The starting design is a nanobody aimed at a bacterial DUF503 domain-containing protein. Nothing here is measured: the structures and the effects on binding all come from a predictive model.

Target sequence: MAAIGLLEVEFILPTSQSLKDKRRVLRSIKDHLAGKFNVSVAEVGYQEKLGRCQLAVVSIAAERLVVEKRLREVEDRIESHTEISVIDRQVQWL

Starting nanobody: QVQLQESGGGLVQAGGSLRLSCAASGSTSGIKHMGWYRQAPGKQRELVAVIVRGYTDLADSVKGRFTISRDNAKNTVYLQMDSLRPEDTAVYYCNANLYGSPFERYWGQGTQVTVSS

Folding the sequences together gives this model.
């Protein structure tokens, strides 16, 4: 009966000057998402590339509508970050 | 609200060149980034190139052959496509993402690029 949703978001970080800068921005985003939403977040792509990142975000709830709304809010939060811009996103149900 | 108009597509022989244009109009001051995506029949839409201010990035499959640029005064983005190959055949879509919450994404109608061997 539990609904499990996986959001994968690919985005660019046009102002990133170093891997240290990138990690700072990613840590801030990941900490904020995990702190505000009932989600787990991982970096899953482009770890060696300064200007690009792929995050995976998973959420579980009793109802699919709850997960859908939560993941939409997560995506909006990621896109609202001034240092990043989303270039692709996909959601799948597990 | 933003409107995007693509132009410059067509039929070209392999090894040839095309230059695509995407003119943005309307409330353009809020545009965060612009880019080009393409979709071949039966395939998922894929990123080709993106430009944010001065930052550009291209898909690995087109690096060294395609160039993206922007004329800020005209709110127009260009995709210069050189050394075209048959696998570049697709409908090319212009995209713009705007600042905001919820954010907004806009797409053009698409322009067909066909590369013959």
């Amino acid at each position: 009966m539990a609904a499990i949703g996986l959001l994968e978001v690919e985005f660019i970080l046009p102002t990133s000057q170093s891997l240290k800068d990138k990690r700072r921005v990613l840590r801030s985003i990941k900490d904020h998402l995990a702190g505000k939403f009932n989600v787990s977040v991982a970096e899953v792509g482009y770890q060696e590339k300064l200007g690009r990142c792929q995050l995976a975000v998973v959420s579980i709830a009793a109802e699919r509508l709850v997960v859908e709304k939560r993941l939409r809010e997560v995506e909006d939060r990621i896109e609202s970050h001034t240092e990043i811009s989303v270039i692709d996103r996909q959601v799948q149900w597990l | 609200q933003v409107q995007l108009q693509e132009s410059g597509g067509g039929l070209v022989q392999a090894g040839g060149s095309l230059r695509l244009s995407c003119a943005a109009s309307g409330s353009t001051s809020g545009i965060k980034h612009m880019g080009w995506y393409r979709q071949a029949p039966g395939k998922q839409r894929e990123l080709v190139a993106v430009i944010v201010r001065g930052y550009t990035d291209l898909a690995d499959s087109v690096k060294g052959r395609f160039t993206i640029s922007r004329d800020n005064a005209k709110n127009t983005v260009y995709l210069q496509m050189d050394s075209l190959r048959p696998e570049d055949t697709a409908v090319y879509y212009c995209n713009a993402n705007l600042y905001g919450s919820p954010f907004e994404r806009y797409w053009g109608q698409g322009t067909q690029v066909t590369v013959s061997s």

Residues are numbered sequentially along each chain, without an antibody numbering scheme. The binder's CDR2 rests on the target's Ile12 and Pro14 and pairs Asp57 with the target's Lys49 and Arg52. Its Lys32, His33, Tyr37 and Asn97 hydrogen-bond along the target's Ile84 to Ile87 stretch, mostly a strand, while Phe103 in CDR3 lies against an acidic helix. Every mutation is in the binder, and each mutant is compared with the parent sequence, the best design so far.

## Mutant 1: Y55V, N97S

Tyr55 in CDR2 covers target Ile12 and Pro14 and hydrogen-bonds to the Gly51 backbone. Asn97 in CDR3 bonds to the backbone of target Val86. These mutations leave the nanobody a much weaker predicted binder, with no reliable placement. Both side chains are shorter and may fall short of their partners.

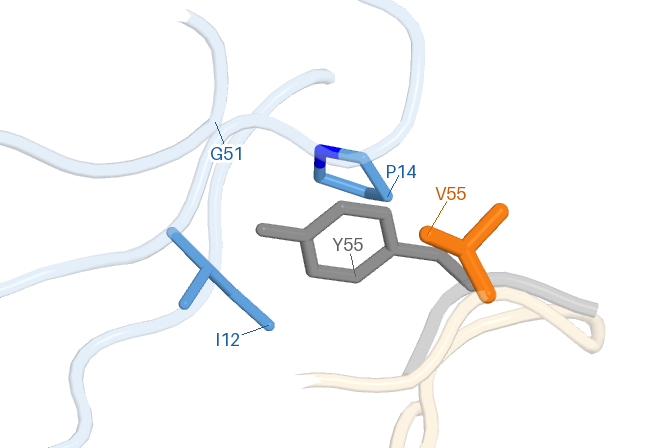
Y55V overlaid on the parent's pose, with the old side chain gray, the new one orange, and target Ile12, Pro14 and Gly51 blue. Throughout, dashed lines are the polar contacts of just the one model drawn; the discussion ignores those that don't recur across predictions.

## Mutant 2: Y55F, N97Q

Here the ring on target Pro14 loses its hydroxyl, and the amide bonded to target Val86 gains a carbon. The predicted verdict is worsened binding. The model cannot place this mutant with confidence, and either mutation could be responsible.

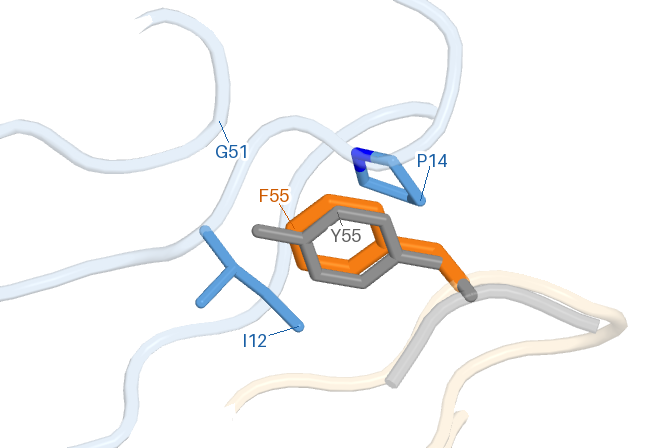
Y55F beside target Ile12, Pro14 and Gly51.

## Mutant 3: Y55F, P102G

The same hydroxyl removal comes with a change to Pro102 in CDR3, which grazes target Asp76. Binding after these mutations is reduced in the model, and the pose is again uncertain. Glycine may loosen a loop that proline stiffens, though its effect is not isolated.

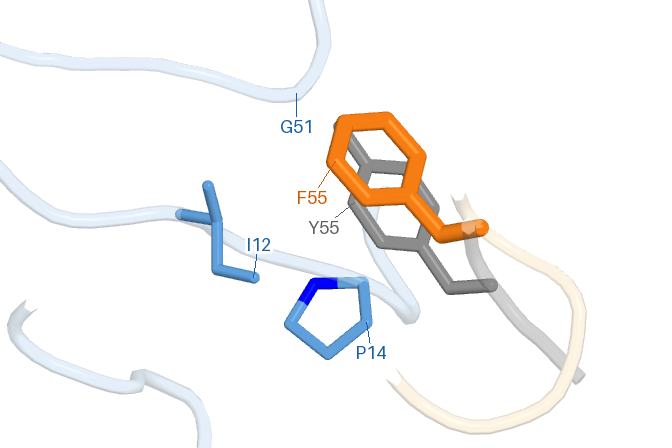
Y55F with target Ile12, Pro14 and Gly51.

## Mutant 4: V52A, L58Y, F103G

In CDR2, Val52 touches target Ile12 and Pro14, while Leu58 has no lasting contact. Phe103 leans on target Glu75, Asp76 and Glu79. Under these mutations, predicted binding is better.

Ala52 keeps Pro14, Tyr58 brushes target Arg52, and Gly103 only skims the helix. Nearby, the binder's Gly100 backbone now bonds to target Ser80, Pro102 settles on Asp76, and Arg105 replaces Lys32 in a salt bridge with Glu79. Removing the bulky ring may let CDR3 fit this polar helix more closely, but no single mutation can be credited. All three enter the parent sequence.

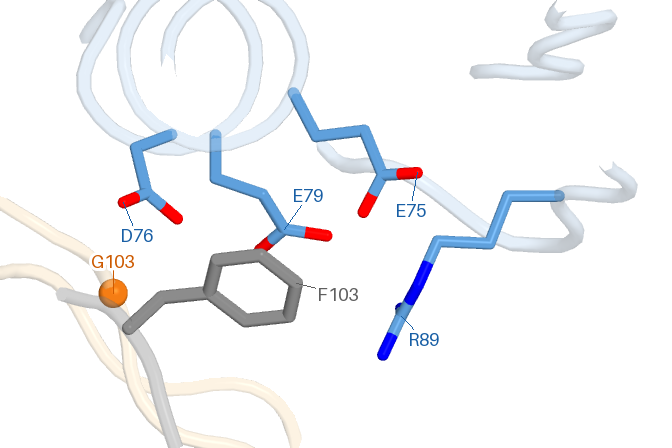
F103G beside target Glu75, Asp76, Glu79 and Arg89.

## Mutant 5: Y58P, G100D

Tyr58 lightly touches target Arg52, and Gly100 makes the backbone bond to target Ser80. The mutations leave a weaker binder in the model. Neither new residue holds a contact, Pro102 shifts toward target Glu79 and Ser80, and Asn97 loses its bond to Val86. The turn may need glycine's flexibility, or proline may distort CDR2.

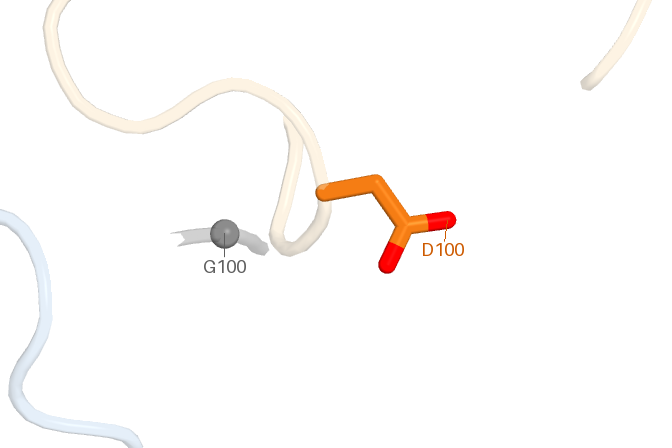
G100D, with no target residue near enough to draw.

## Mutant 6: K32N, R53M

Lys32 in CDR1 bonds to the backbone of target Glu79, His81 and Ile84, while Arg53 in CDR2 just reaches target Pro14. The computed verdict is worsened binding. The nanobody docks differently, with Asn32 bonded to the target's Thr82 backbone and Met53 making no stable contact. Asparagine probably lacks the reach and charge that suit lysine to the carbonyls at the helix end.

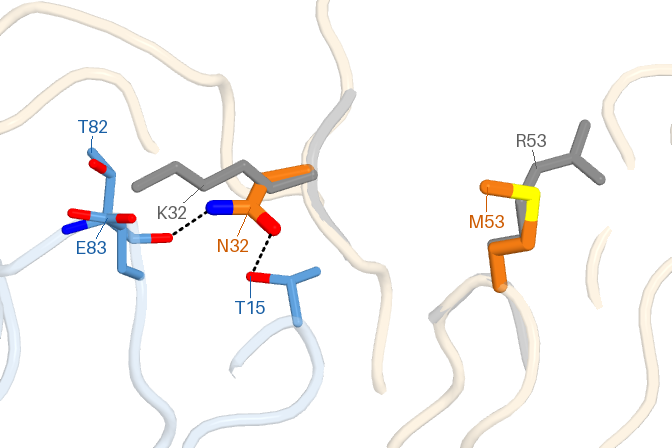
K32N and R53M near target Thr15, Thr82 and Glu83, with the parent overlaid on the new pose.

## Mutant 7: Y55E, G100S

Tyr55 covers target Ile12, Pro14 and Gly51, and Gly100 bonds to target Ser80. Predicted binding after this pair is sharply reduced, with no dependable pose. A carboxylate is likely a poor substitute for a ring on a nonpolar patch, and serine may also constrain CDR3.

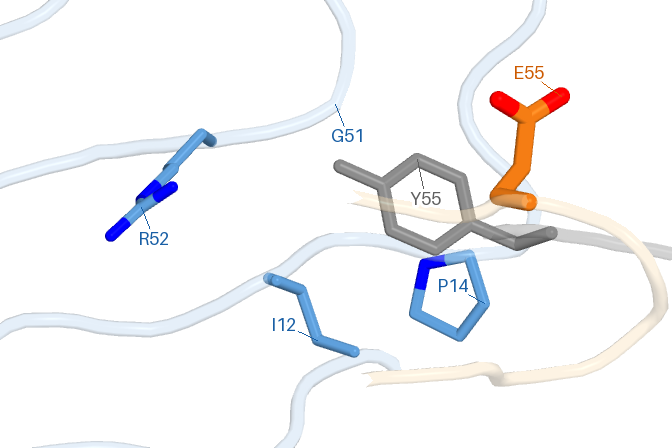
Y55E beside target Ile12, Pro14, Gly51 and Arg52.

## Mutant 8: H33P, Y58S, G100L

His33 in CDR1 rests against and hydrogen-bonds to target Ser85, Tyr58 brushes target Arg52, and Gly100 meets target Ser80. Under these mutations, modelled binding is far worse and the placement unresolved. Proline cannot supply histidine's hydrogen bond, although the other changes may matter as much.

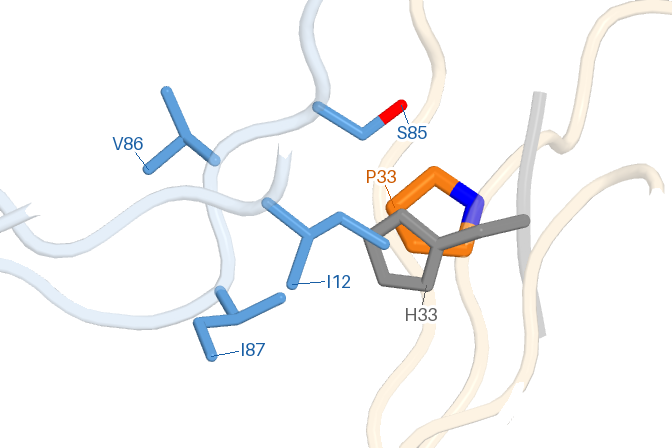
H33P beside target Ile12, Ser85, Val86 and Ile87.

## Mutant 9: Y55S, D57N

Tyr55 lies on the target's nonpolar patch, and Asp57 forms salt bridges with target Lys49 and Arg52. The pair leaves the nanobody a much weaker predicted binder. No trustworthy pose emerges, plausibly because CDR2 gives up its ring and its negative charge together.

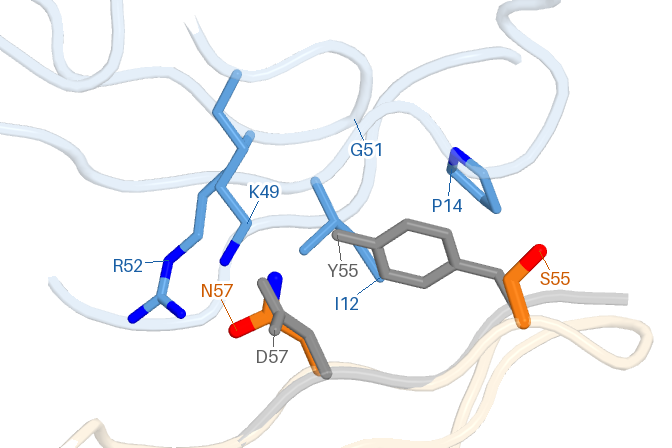
Y55S and D57N overlaid on the parent's pose, with target Ile12, Pro14, Lys49, Gly51 and Arg52.

## Mutant 10: V50I, D57T

Val50 in CDR2 sits against target Ile12, close to the salt bridges of Asp57. The predicted verdict is greatly worsened binding, without a settled pose. Losing the acid is again a suspect, though isoleucine could also crowd Ile12.

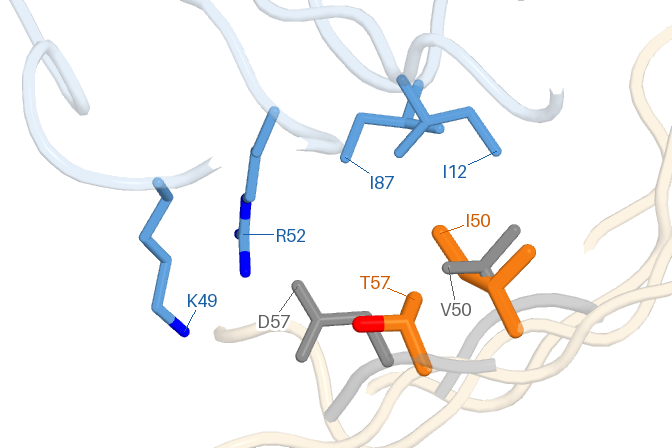
V50I and D57T beside target Ile12, Lys49, Arg52 and Ile87.

## Mutant 11: N97Y, G100D

Asn97 and Gly100 tie CDR3 to target Val86 and Ser80. Binding after these mutations is strongly reduced in the model, and the pose becomes unreliable. Mutant 5 keeps a pose with Asp100, which suggests that tyrosine at 97 adds a problem, perhaps through its bulk.

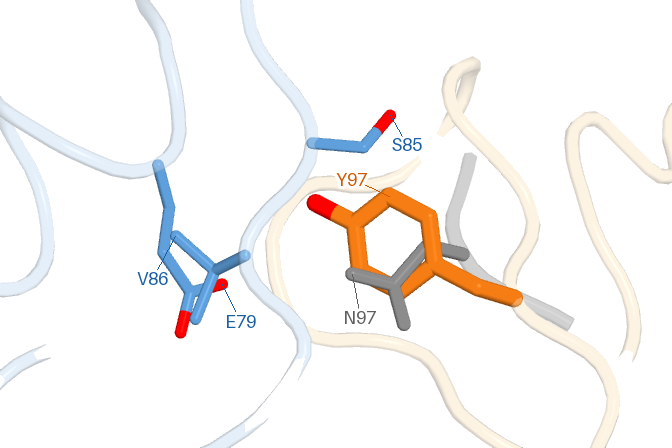
N97Y beside target Glu79, Ser85 and Val86.

## Mutant 12: R53S, Y55F, N97H

Arg53 grazes target Pro14, Tyr55 covers it and bonds to target Gly51, and Asn97 bonds to target Val86. Under these mutations, predicted binding is essentially unaffected, and the parent sequence stays.

Ser53 has no regular contact, Phe55 keeps the ring's packing, and His97 bonds to target Glu79 and Ser85. The binder's Arg105 gains a salt bridge to Glu75 but loses its bond to Val86. The hydroxyl at 55 appears dispensable here, so the losses in mutants 2 and 3 may reflect their other mutations or their earlier parent.

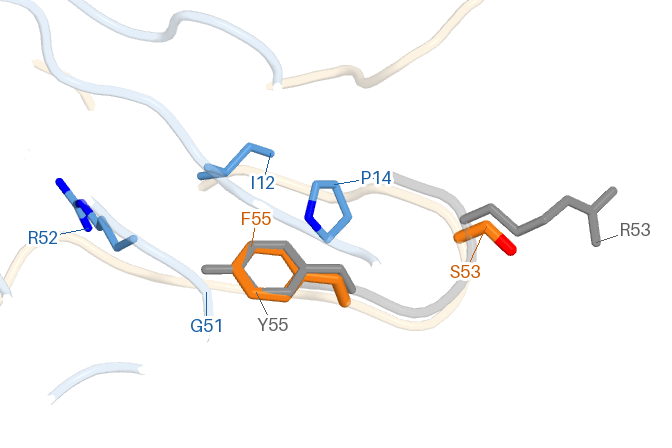
Y55F and R53S beside target Ile12, Pro14, Gly51 and Arg52.

## Mutant 13: R53G, Y55F

Arg53, at the fringe of target Pro14, changes along with Tyr55 on the same patch. The pair leaves the nanobody a stronger predicted binder. Gly53 holds no contact, and Phe55 still covers target Ile12, Pro14 and Gly51. The contacts do not explain the gain, though glycine might ease the CDR2 turn. Both mutations are carried forward.

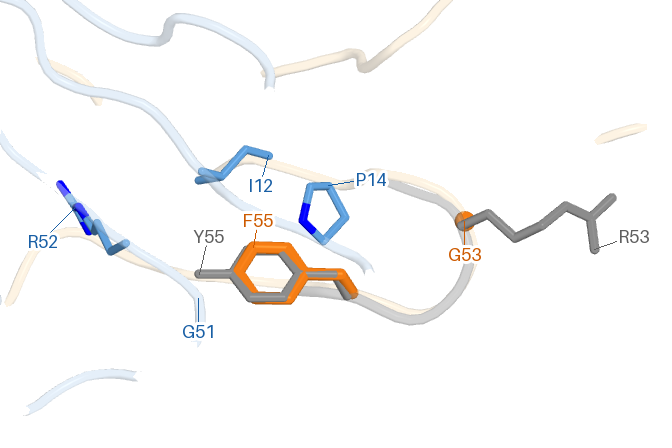
Y55F and R53G beside target Ile12, Pro14, Gly51 and Arg52.

## Mutant 14: H33V, Y58L

His33 bonds to target Ser85, and Tyr58 skims target Arg52. The computed verdict is greatly worsened binding. Val33 touches Ile12 and Ser85 without a hydrogen bond, and Leu58 loses contact. The binder's Lys32 also loses its bond to target His81, and Tyr37 its packing on Ile87. Since the starting design docks with Leu58, the missing histidine is the likelier cause.

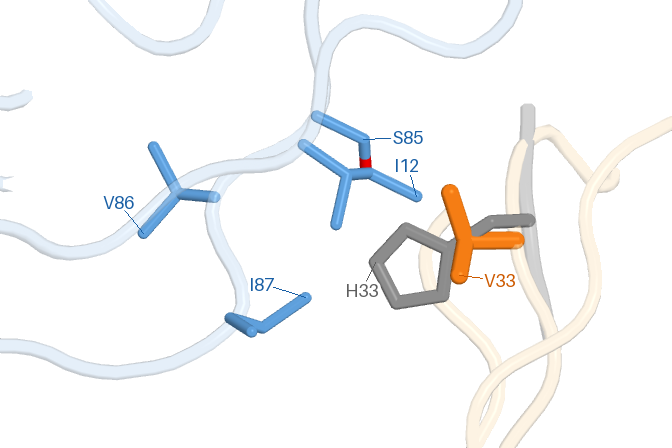
H33V beside target Ile12, Ser85, Val86 and Ile87.

## Mutant 15: D57E, G103D

Asp57 pairs with target Lys49 and Arg52, while Gly103 hovers by target Glu79 and Ser80. Predicted binding after these mutations is improved, and both join the parent sequence.

Glu57 keeps the salt bridges and also lies along Arg52. Asp103 rests against Glu79 and bonds to it backbone to backbone, despite their like charges. Pro102 also gains contact with Glu79, Lys32 loses its bond there, and Asn97 switches from target Val86 to Ser85. The longer acid, a closer CDR3, or both may account for the gain.

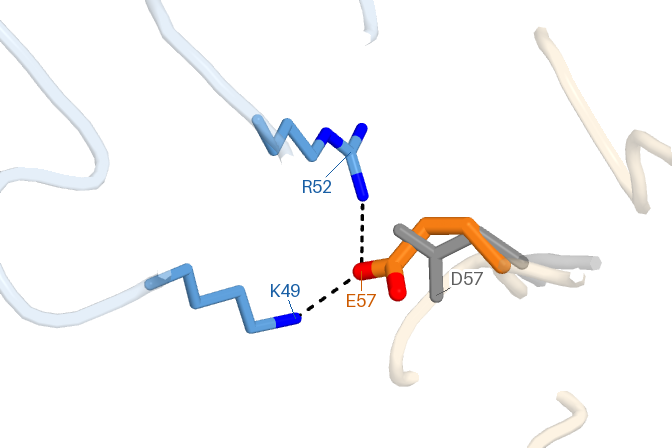
D57E beside target Lys49 and Arg52.

## Mutant 16: K32N, F55W, N97Q

Lys32 bonds to the backbone of target His81 and Ile84, Phe55 covers the Pro14 patch, and Asn97 bonds to target Ser85. Under these mutations, modelled binding is far worse, with no credible pose. Asn32 and Gln97 each appear in earlier weaker mutants, so tryptophan's size cannot be singled out.

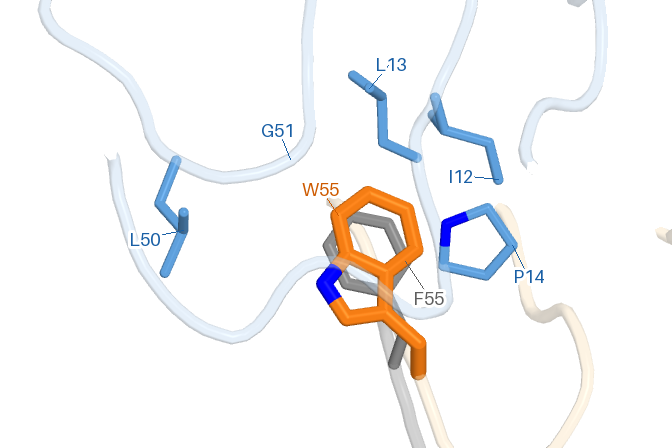
F55W beside target Ile12, Leu13, Pro14, Leu50 and Gly51.

## Mutant 17: K32N, A52I, F55Y

Lys32 holds the target's loop backbone, while Ala52 and Phe55 share target Pro14. These mutations leave a much weaker predicted binder that the model cannot place reliably. Earlier parents accommodate Tyr55, so suspicion falls on the lost lysine or on crowding by isoleucine.

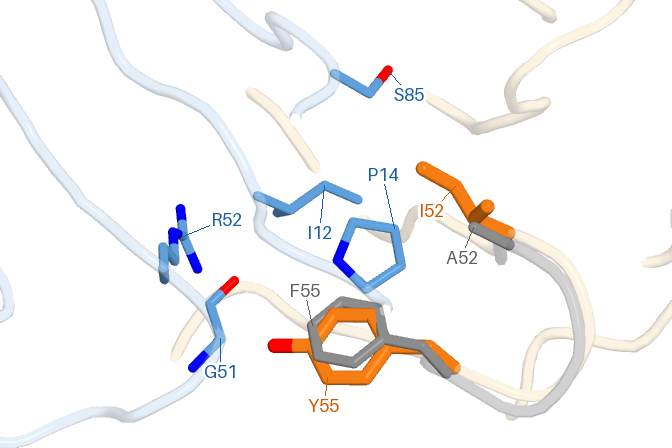
F55Y and A52I beside target Ile12, Pro14, Gly51, Arg52 and Ser85.

## What this target wants

The best design is mutant 15, carrying V52A, R53G, Y55F, D57E, L58Y and F103D. Its interface is confidently modelled, and it is predicted to bind far better than the start.

Final nanobody: QVQLQESGGGLVQAGGSLRLSCAASGSTSGIKHMGWYRQAPGKQRELVAVIAGGFTEYADSVKGRFTISRDNAKNTVYLQMDSLRPEDTAVYYCNANLYGSPDERYWGQGTQVTVSS

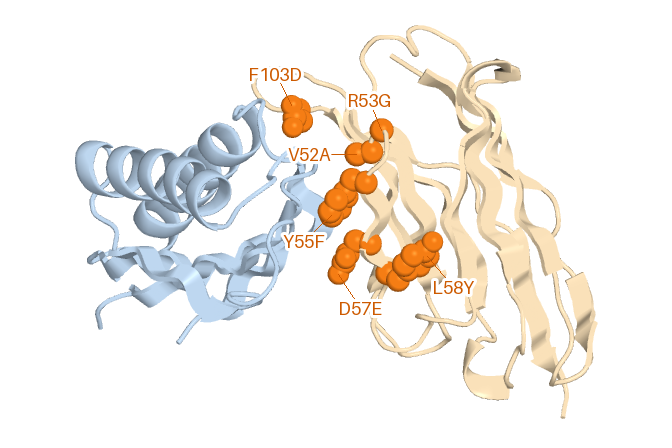
The final complex, with the target pale blue, the binder pale orange, and side chains that differ from the start as orange spheres.

In CDR2, the predictions favor phenylalanine or tyrosine at 55 over the target's Ile12 and Pro14, compact Val50 and Ala52 beside it, and an acid at 57 facing target Lys49 and Arg52. Along the target's Ile84 to Ile87 stretch, they favor hydrogen bonding from the binder's Lys32, His33, Tyr37 and a modestly sized polar residue at 97. Against the helix, they favor Gly100, Pro102, a small residue at 103, and Arg105 paired with target Glu79.

They disfavor removing the ring at 55, neutralizing 57, shortening Lys32, making 33 nonpolar, or adding a side chain at 100. Because the mutations come in groups, each of these preferences remains an inference.